Side-chain changes in a minibinder against a histone family DNA-binding protein

Target, a histone family DNA-binding protein from Burkholderiaceae: MNKTELIDHIAQQAEISKAAAGRALEAVIGGVKGTLKKGGSVTLVGFGTFAVGKRTARTGRNPRTGDAIKIKAAKVPKFRPGKALKDALN

Starting minibinder, 85 residues: SGMSARERVIELLEELIRAADEGESDDALLSRVVERMKGDSSPAAIAMYLARALQILLIKDPDDLKEDFREMIEDLEDDDDDDDQ

This is the structural model for those sequences.
Amino acid sequence: MNKTELIDHIAQQAEISKAAAGRALEAVIGGVKGTLKKGGSVTLVGFGTFAVGKRTARTGRNPRTGDAIKIKAAKVPKFRPGKALKDALN
Amino acid sequence: SGMSARERVIELLEELIRAADEGESDDALLSRVVERMKGDSSPAAIAMYLARALQILLIKDPDDLKEDFREMIEDLEDDDDDDDQ
């Protein structure tokens, strides 16, 4: 399956070929990744913002042993819905 | 008393967290999201589901995914500043 079901859905909704939908999805993902790598954000008005967030260092558990482990601080992609989108959920 | 779009989005987020905890693959998580997109008629809910699909494709560490999903649940539940409807 991988992302085939998502591509099929996009193709159906946009009334375009599966090949075109696949290229569009790859362009969106690549655009977001590239922008975040450069320290920017991607804001889609009426939808939301993809930005770099911070995962703080913390203690987790080793799932094999149950032992406490340290999880390193990192920069991670995050999505924040815009006010218009959140309001539309009510 | 049907379930609101906000409640359906929270329900999917909780489902994805449980599935990730159980070790389901990114492909399985994505399939769950697409099924919600196909089954919902709310454009706002569908947009929120699409954002989950994009996050699954962008964020490969399942712990990072789960943390962001938990933060989203908290953000959606913090709409208590609105007057009760």

The site centred on a hydrophobic surface formed by the target's L6, L25, I29, F47, F50, F79, L85 and L89, with R55, R58, K78 and K86 providing a basic rim. Binder helix 3 lay against the hydrophobic surface, helix 2 met the target's N-terminal region, and helix 4 brought acidic side chains to the rim.

All structures and binding effects described here were computed, and none was measured at the bench. Each variant was made from the best design so far, called the reference, and compared with it. Mutations always refer to the binder.

1. With A44E and A45G, predicted binding weakened sharply, and no reliable pose emerged. Binder A44 had rested against target A88 and L89, while A45 only grazed L89. Glutamate probably brought bulk and charge to a close nonpolar contact, and glycine may have destabilized helix 3.

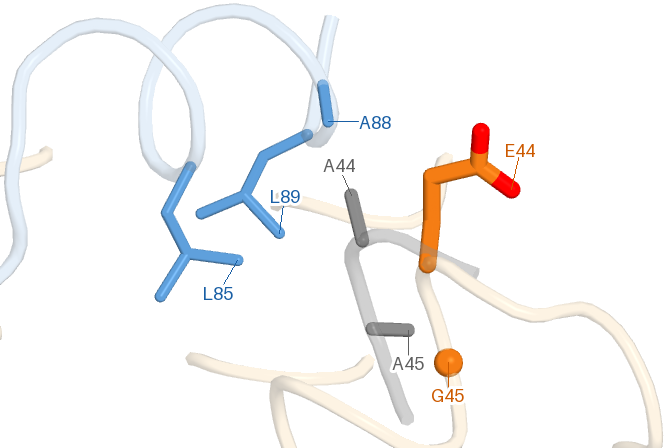
A44E and A45G near target L85, A88 and L89, with old side chains gray, new ones orange and target residues blue. Here and below, any dashes link polar atoms that lie close in one sampled model; the text follows the consensus of the predictions, so the two can differ.

2. Relative to the reference, L30E with A45Y greatly weakened the modelled association and left the pose uncertain. Binder L30 had lain against target K3. Glutamate might have paired with that lysine, but it sacrificed nonpolar surface, and tyrosine may have been too large beside target L89.

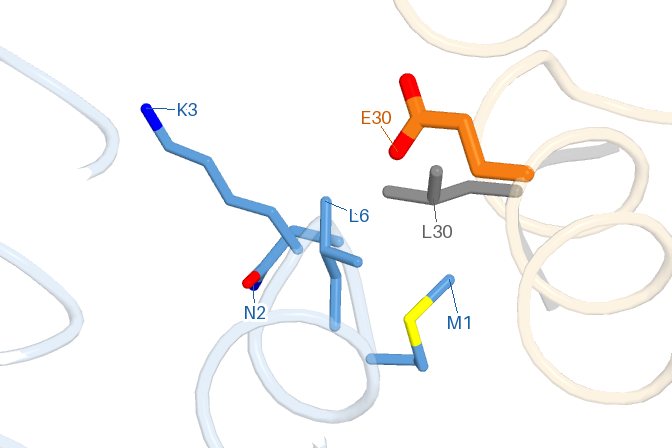
L30E near target M1, N2, K3 and L6, with the variant laid onto the earlier pose.

3. The next variant carried D80Y and D81G. Its predicted affinity was raised, and it became the reference. Neither tail position held a steady target contact before or after, so the gain had no direct explanation. Elsewhere, binder Q55 gained a hydrogen bond to the backbone of target P77, and L58 and I59 gained packing on target P77 and V76, respectively. Binder D68 lost its salt bridge to target K78.

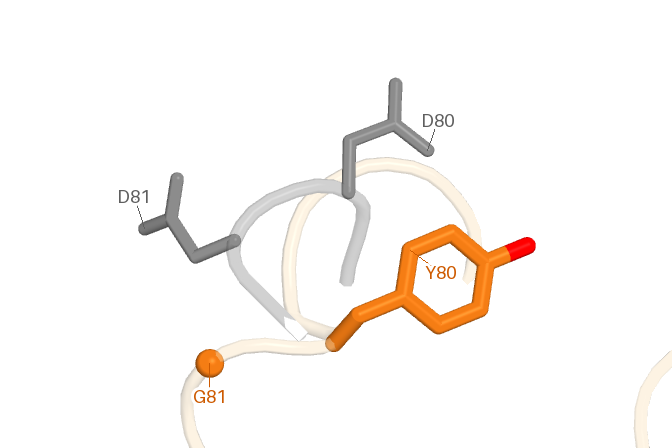
D80Y and D81G, with the old binder laid onto the new pose and no target residue close enough to draw.

4. Against the target, K38R, A44V and D83S made for a much worse binder in the prediction, with no dependable pose. Binder K38 had only brushed target H9, and replacing D83 removed a like charge near target D87. Suspicion fell on valine, whose branched side chain suits helices poorly and may have crowded target A88 and L89.

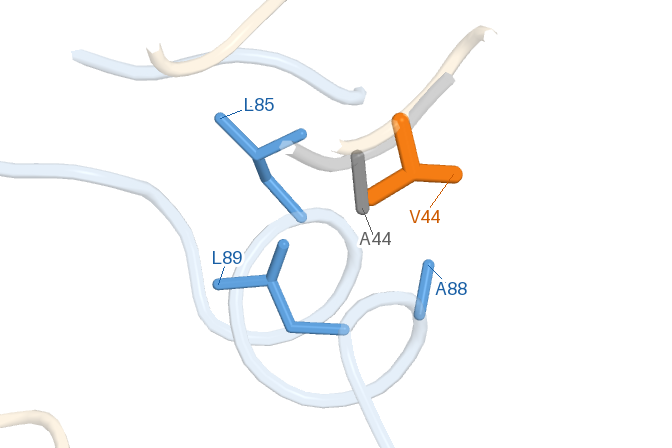
A44V beside target L85, A88 and L89.

5. When given A44I and D64L, the binder was expected to bind far less strongly, and its placement became uncertain. Leucine could not maintain the salt bridge from binder D64 to target R55, and isoleucine again enlarged position 44. Either could have been responsible.

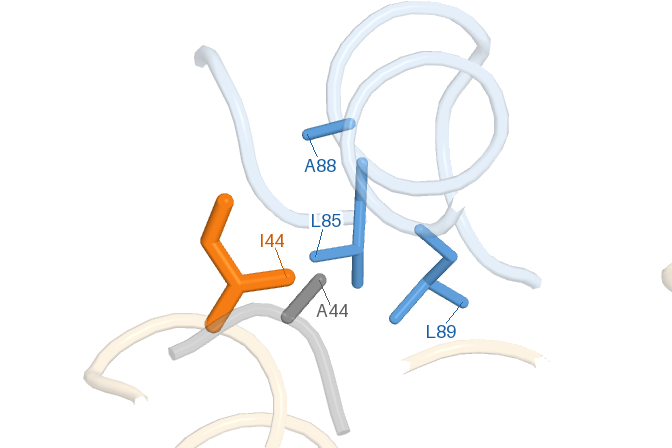
A44I beside target L85, A88 and L89.

6. With L57K and M72V, computed binding fell steeply. Binder L57 had packed against target K3, L25 and I29. Lysine formed a hydrogen bond to target N2 but gave up L25, bringing a charge to a largely nonpolar patch. At binder position 72, the shorter valine kept target P81 but no longer reached F79. Lost hydrophobic packing was the likely cost.

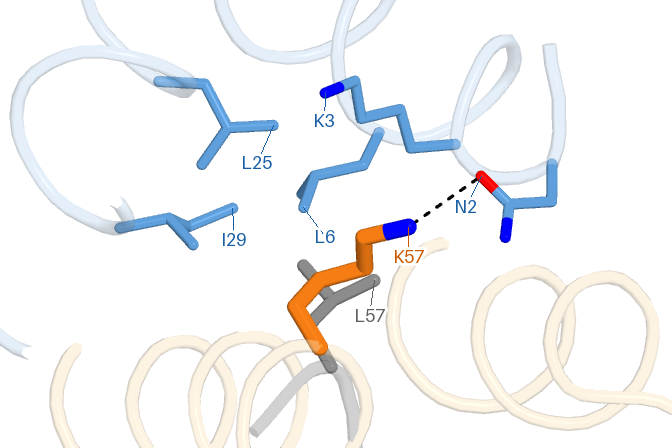
L57K among target N2, K3, L6, L25 and I29.

7. Relative to the reference, A44L with D75N severely weakened the predicted association, leaving no credible pose. Asparagine removed the charge with which binder D75 had paired with target K86. Every larger residue tried at position 44 had now accompanied a loss of the pose, which suggested a tight space, although none was tested alone.

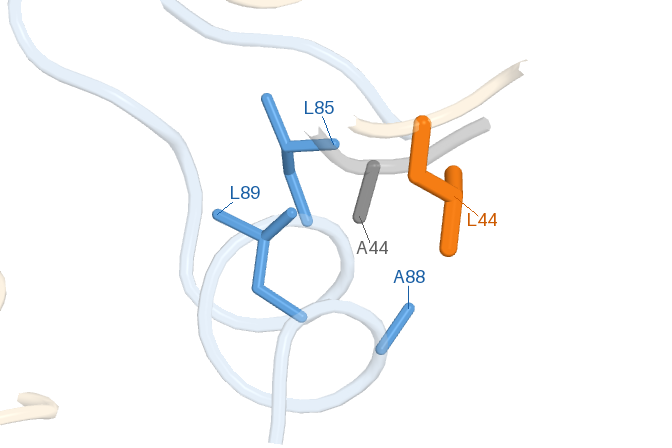
A44L beside target L85, A88 and L89.

8. Another variant combined R6K, L30P and D83N. Its modelled affinity was much lower, and its pose was unresolved. Binder R6 had hydrogen-bonded to target N90 and, backbone to backbone, to L89; D83 had sat near target D87. Proline was the likeliest culprit, since it lacks the amide hydrogen needed within helix 2, where L30 had met target K3.

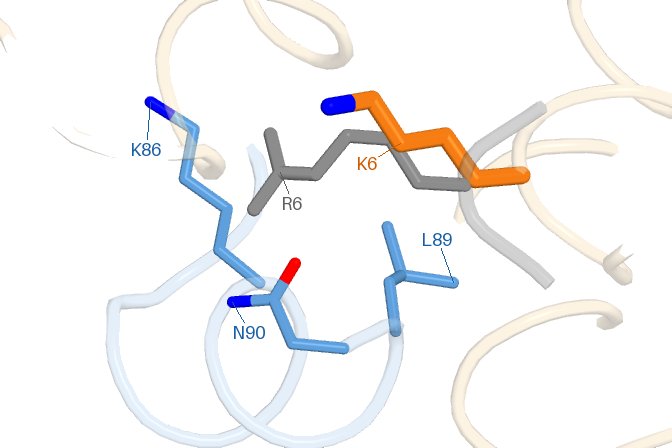
R6K near target K86, L89 and N90, with the variant laid onto the earlier pose.

9. Against the target, D68Q with Y80D made for a better predicted binder, which became the reference. Binder D68 had made only marginal contact with target P77 and K78. The longer glutamine, which can donate hydrogen bonds, packed against K78 and bonded to the P77 backbone, while binder Q55 lost its bond there. Position 80, restored to aspartate, still had no steady contact, so glutamine was the more plausible source of the gain.

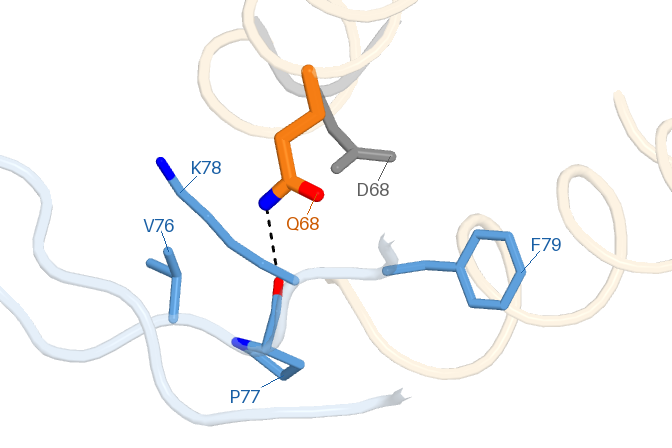
D68Q alongside target V76, P77, K78 and F79.

10. Carrying L54A and E67D, the binder was predicted to bind less strongly. Alanine at 54 still touched target F50 but offered the ring less nonpolar surface. Aspartate, one methylene shorter than binder E67, lost the salt bridge to target R58. Either shortening could have contributed.

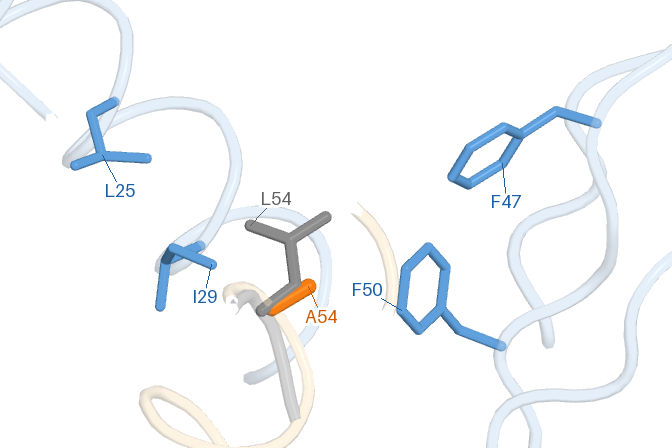
L54A near target L25, I29, F47 and F50.

11. With M37T and Q55N, modelled binding weakened greatly. Binder M37 had spanned target L6 and H9, whereas threonine reached only H9. Asparagine at 55 scarcely met target F79, against which glutamine had packed. Both positions seemed to need length, and new binder contacts with target N2 and the F79 backbone did not compensate.

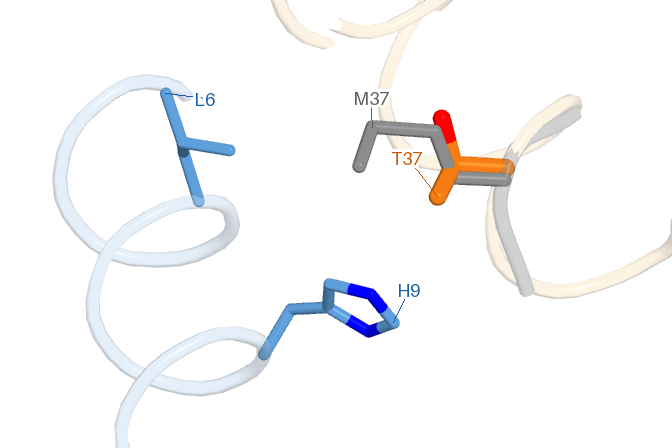
M37T beside target L6 and H9.

12. Relative to the reference, D26K with D79G left the predicted association essentially unaltered, and the pair was not kept. Binder position 26 had no steady contact as either residue, and glycine at 79 removed only a glancing contact with target K86.

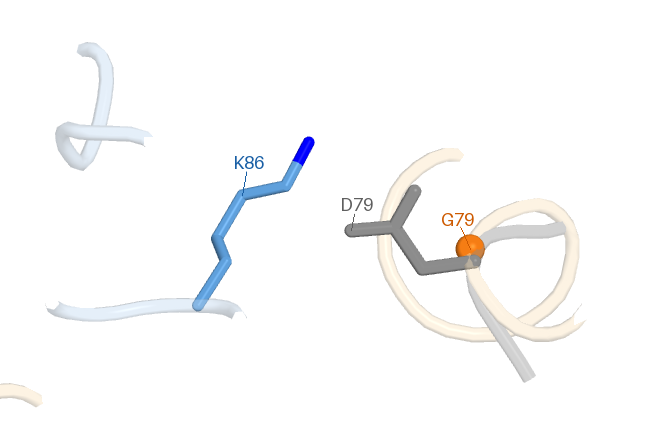
D79G near target K86.

13. L12F, E14R and E67N came next. Computed affinity was neither clearly raised nor lowered, and the reference stood. Binder positions 12 and 14 stayed off the interface, while asparagine at 67 lost the salt bridge to target R58. That bridge thus appeared dispensable, pointing to L54A as the likelier cause of the loss in variant 10.

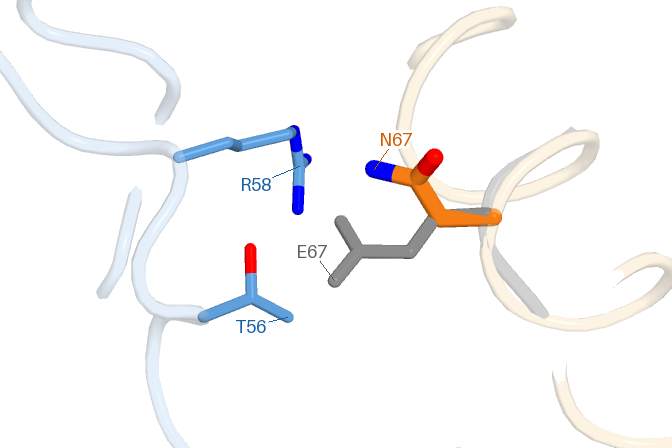
E67N near target T56 and R58.

14. Against the target, D26K, A47S and Q55M made for a far worse modelled binder. Position 26 remained out of contact, and serine at 47 kept alanine's contacts with target F47 and L85. Methionine at 55 extended the packing from target F79 to F50, P77 and K78, while binder Q68 lost its hydrogen bond to the P77 backbone. A hydroxyl in nonpolar surroundings may have cost something, but the contacts did not explain so large a drop.

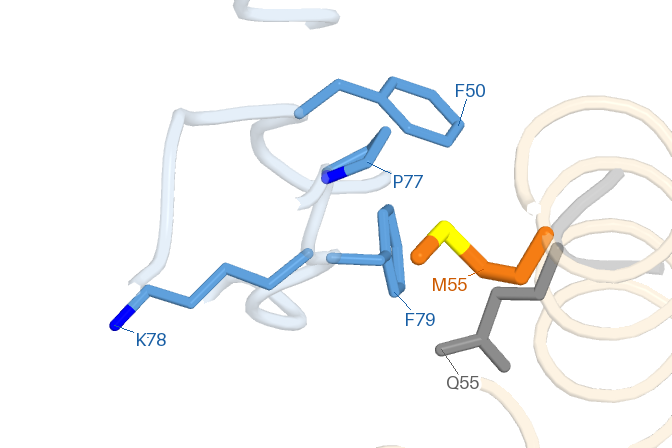
Q55M among target F50, P77, K78 and F79.

15. Given R52A, Q55M and D79G, the binder was expected to bind more strongly, and this variant became the reference. Methionine again packed against target F50, P77, K78 and F79, and binder Q68 moved its hydrogen bond from the backbone of P77 to that of F79. Binder positions 52 and 79 lost only faint contacts with target F79 and K86, respectively. A flexible, nonpolar methionine plausibly suited this aromatic patch, but variant 14 showed that its presence was not enough. Removing the bulky R52 may have helped it settle.

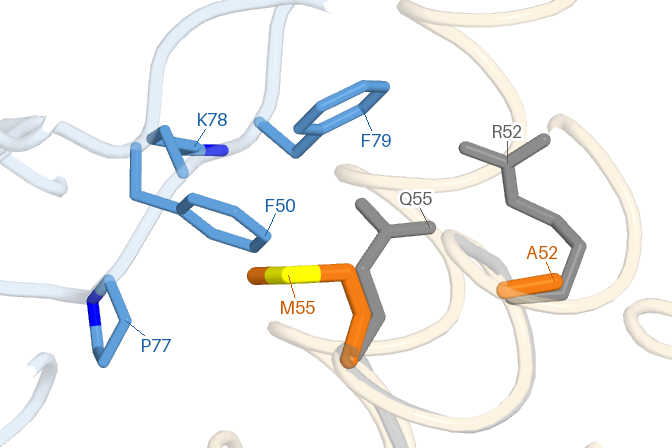
Q55M and R52A near target F50, P77, K78 and F79.

16. With S25T, D26K and I46T, predicted binding held steady, and the reference was retained. Binder positions 25 and 46 made no lasting target contact before or after, and the new K26 merely brushed target M1.

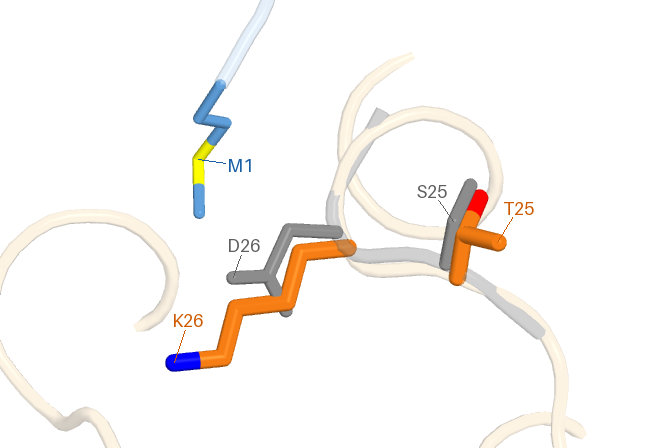
D26K and S25T near target M1.

17. Relative to the reference, R6I with V34L weakened the computed association. Isoleucine at 6 kept the packing and backbone hydrogen bond with target L89 but lost the bond to N90. Leucine at 34 still touched target E5 and L6, yet its bulk may have displaced helix 2: binder D27 and S31 lost hydrogen bonds to target N2 and E5, and binder M37 left L6.

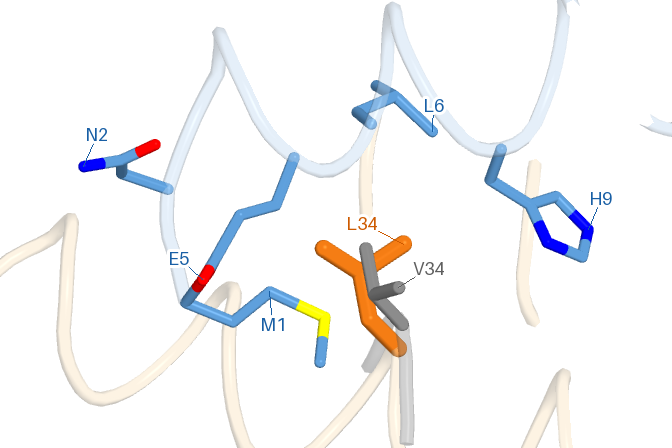
V34L near target M1, N2, E5, L6 and H9.

18. A further variant combined E14R, D26K and A47S. Its predicted affinity was about the same, and it was not adopted. Binder positions 14 and 26 had no steady contacts, and serine at 47 preserved the packing against target F47 and L85. Serine was tolerated here, so the loss in variant 14 probably depended on the combination of residues.

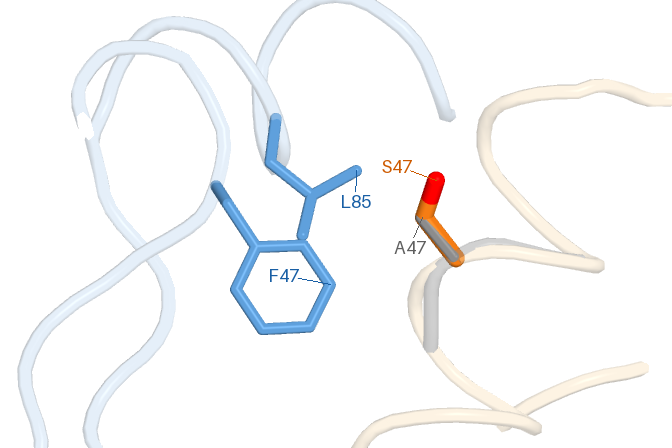
A47S beside target F47 and L85.

The best design was variant 15, which differed from the start by R52A, Q55M, D68Q, D79G and D81G. It was predicted to bind far better than the starting design, with a confidently modelled interface.

Final sequence: SGMSARERVIELLEELIRAADEGESDDALLSRVVERMKGDSSPAAIAMYLAAALMILLIKDPDDLKEQFREMIEDLEDGDGDDDQ

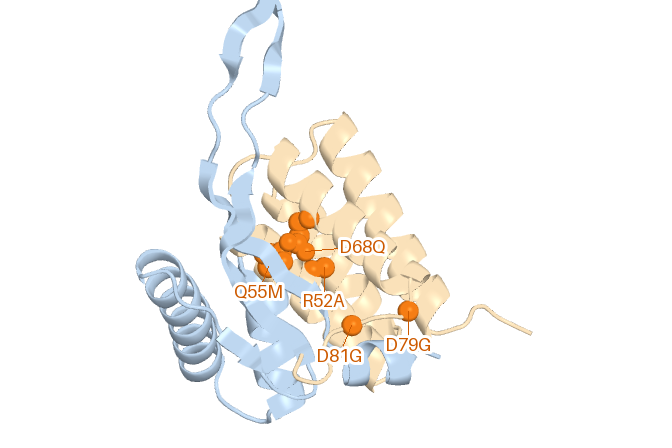
The final complex, with the target pale blue, the binder pale orange and side chains that differ from the start as orange spheres.

Although no mutation was tested alone, the predictions favored a closely fitted nonpolar face on binder helix 3. This meant alanine at 44 against target A88 and L89, a small residue at 47 against F47 and L85, and leucines at 54 and 57 against F50 and the L25/I29 patch. Methionine at 55 covered target F50 and F79 and was favored alongside R52A and D79G. Binder M48, A51 and L58 completed the face but were never varied.

Around this core, the predictions favored keeping binder V34 and M37 against target L6, M72 against F79, and R6 bonded to N90, with glutamine at 68 to reach the backbone of the target's strand. Acidic binder residues 61, 64, 71 and 75 faced target R55, K78 and K86, whereas the salt bridge to R58 seemed optional. The changes to avoid were added bulk at 44, charge at 57, shorter side chains at 37, 54, 55 or 72, and proline within helix 2.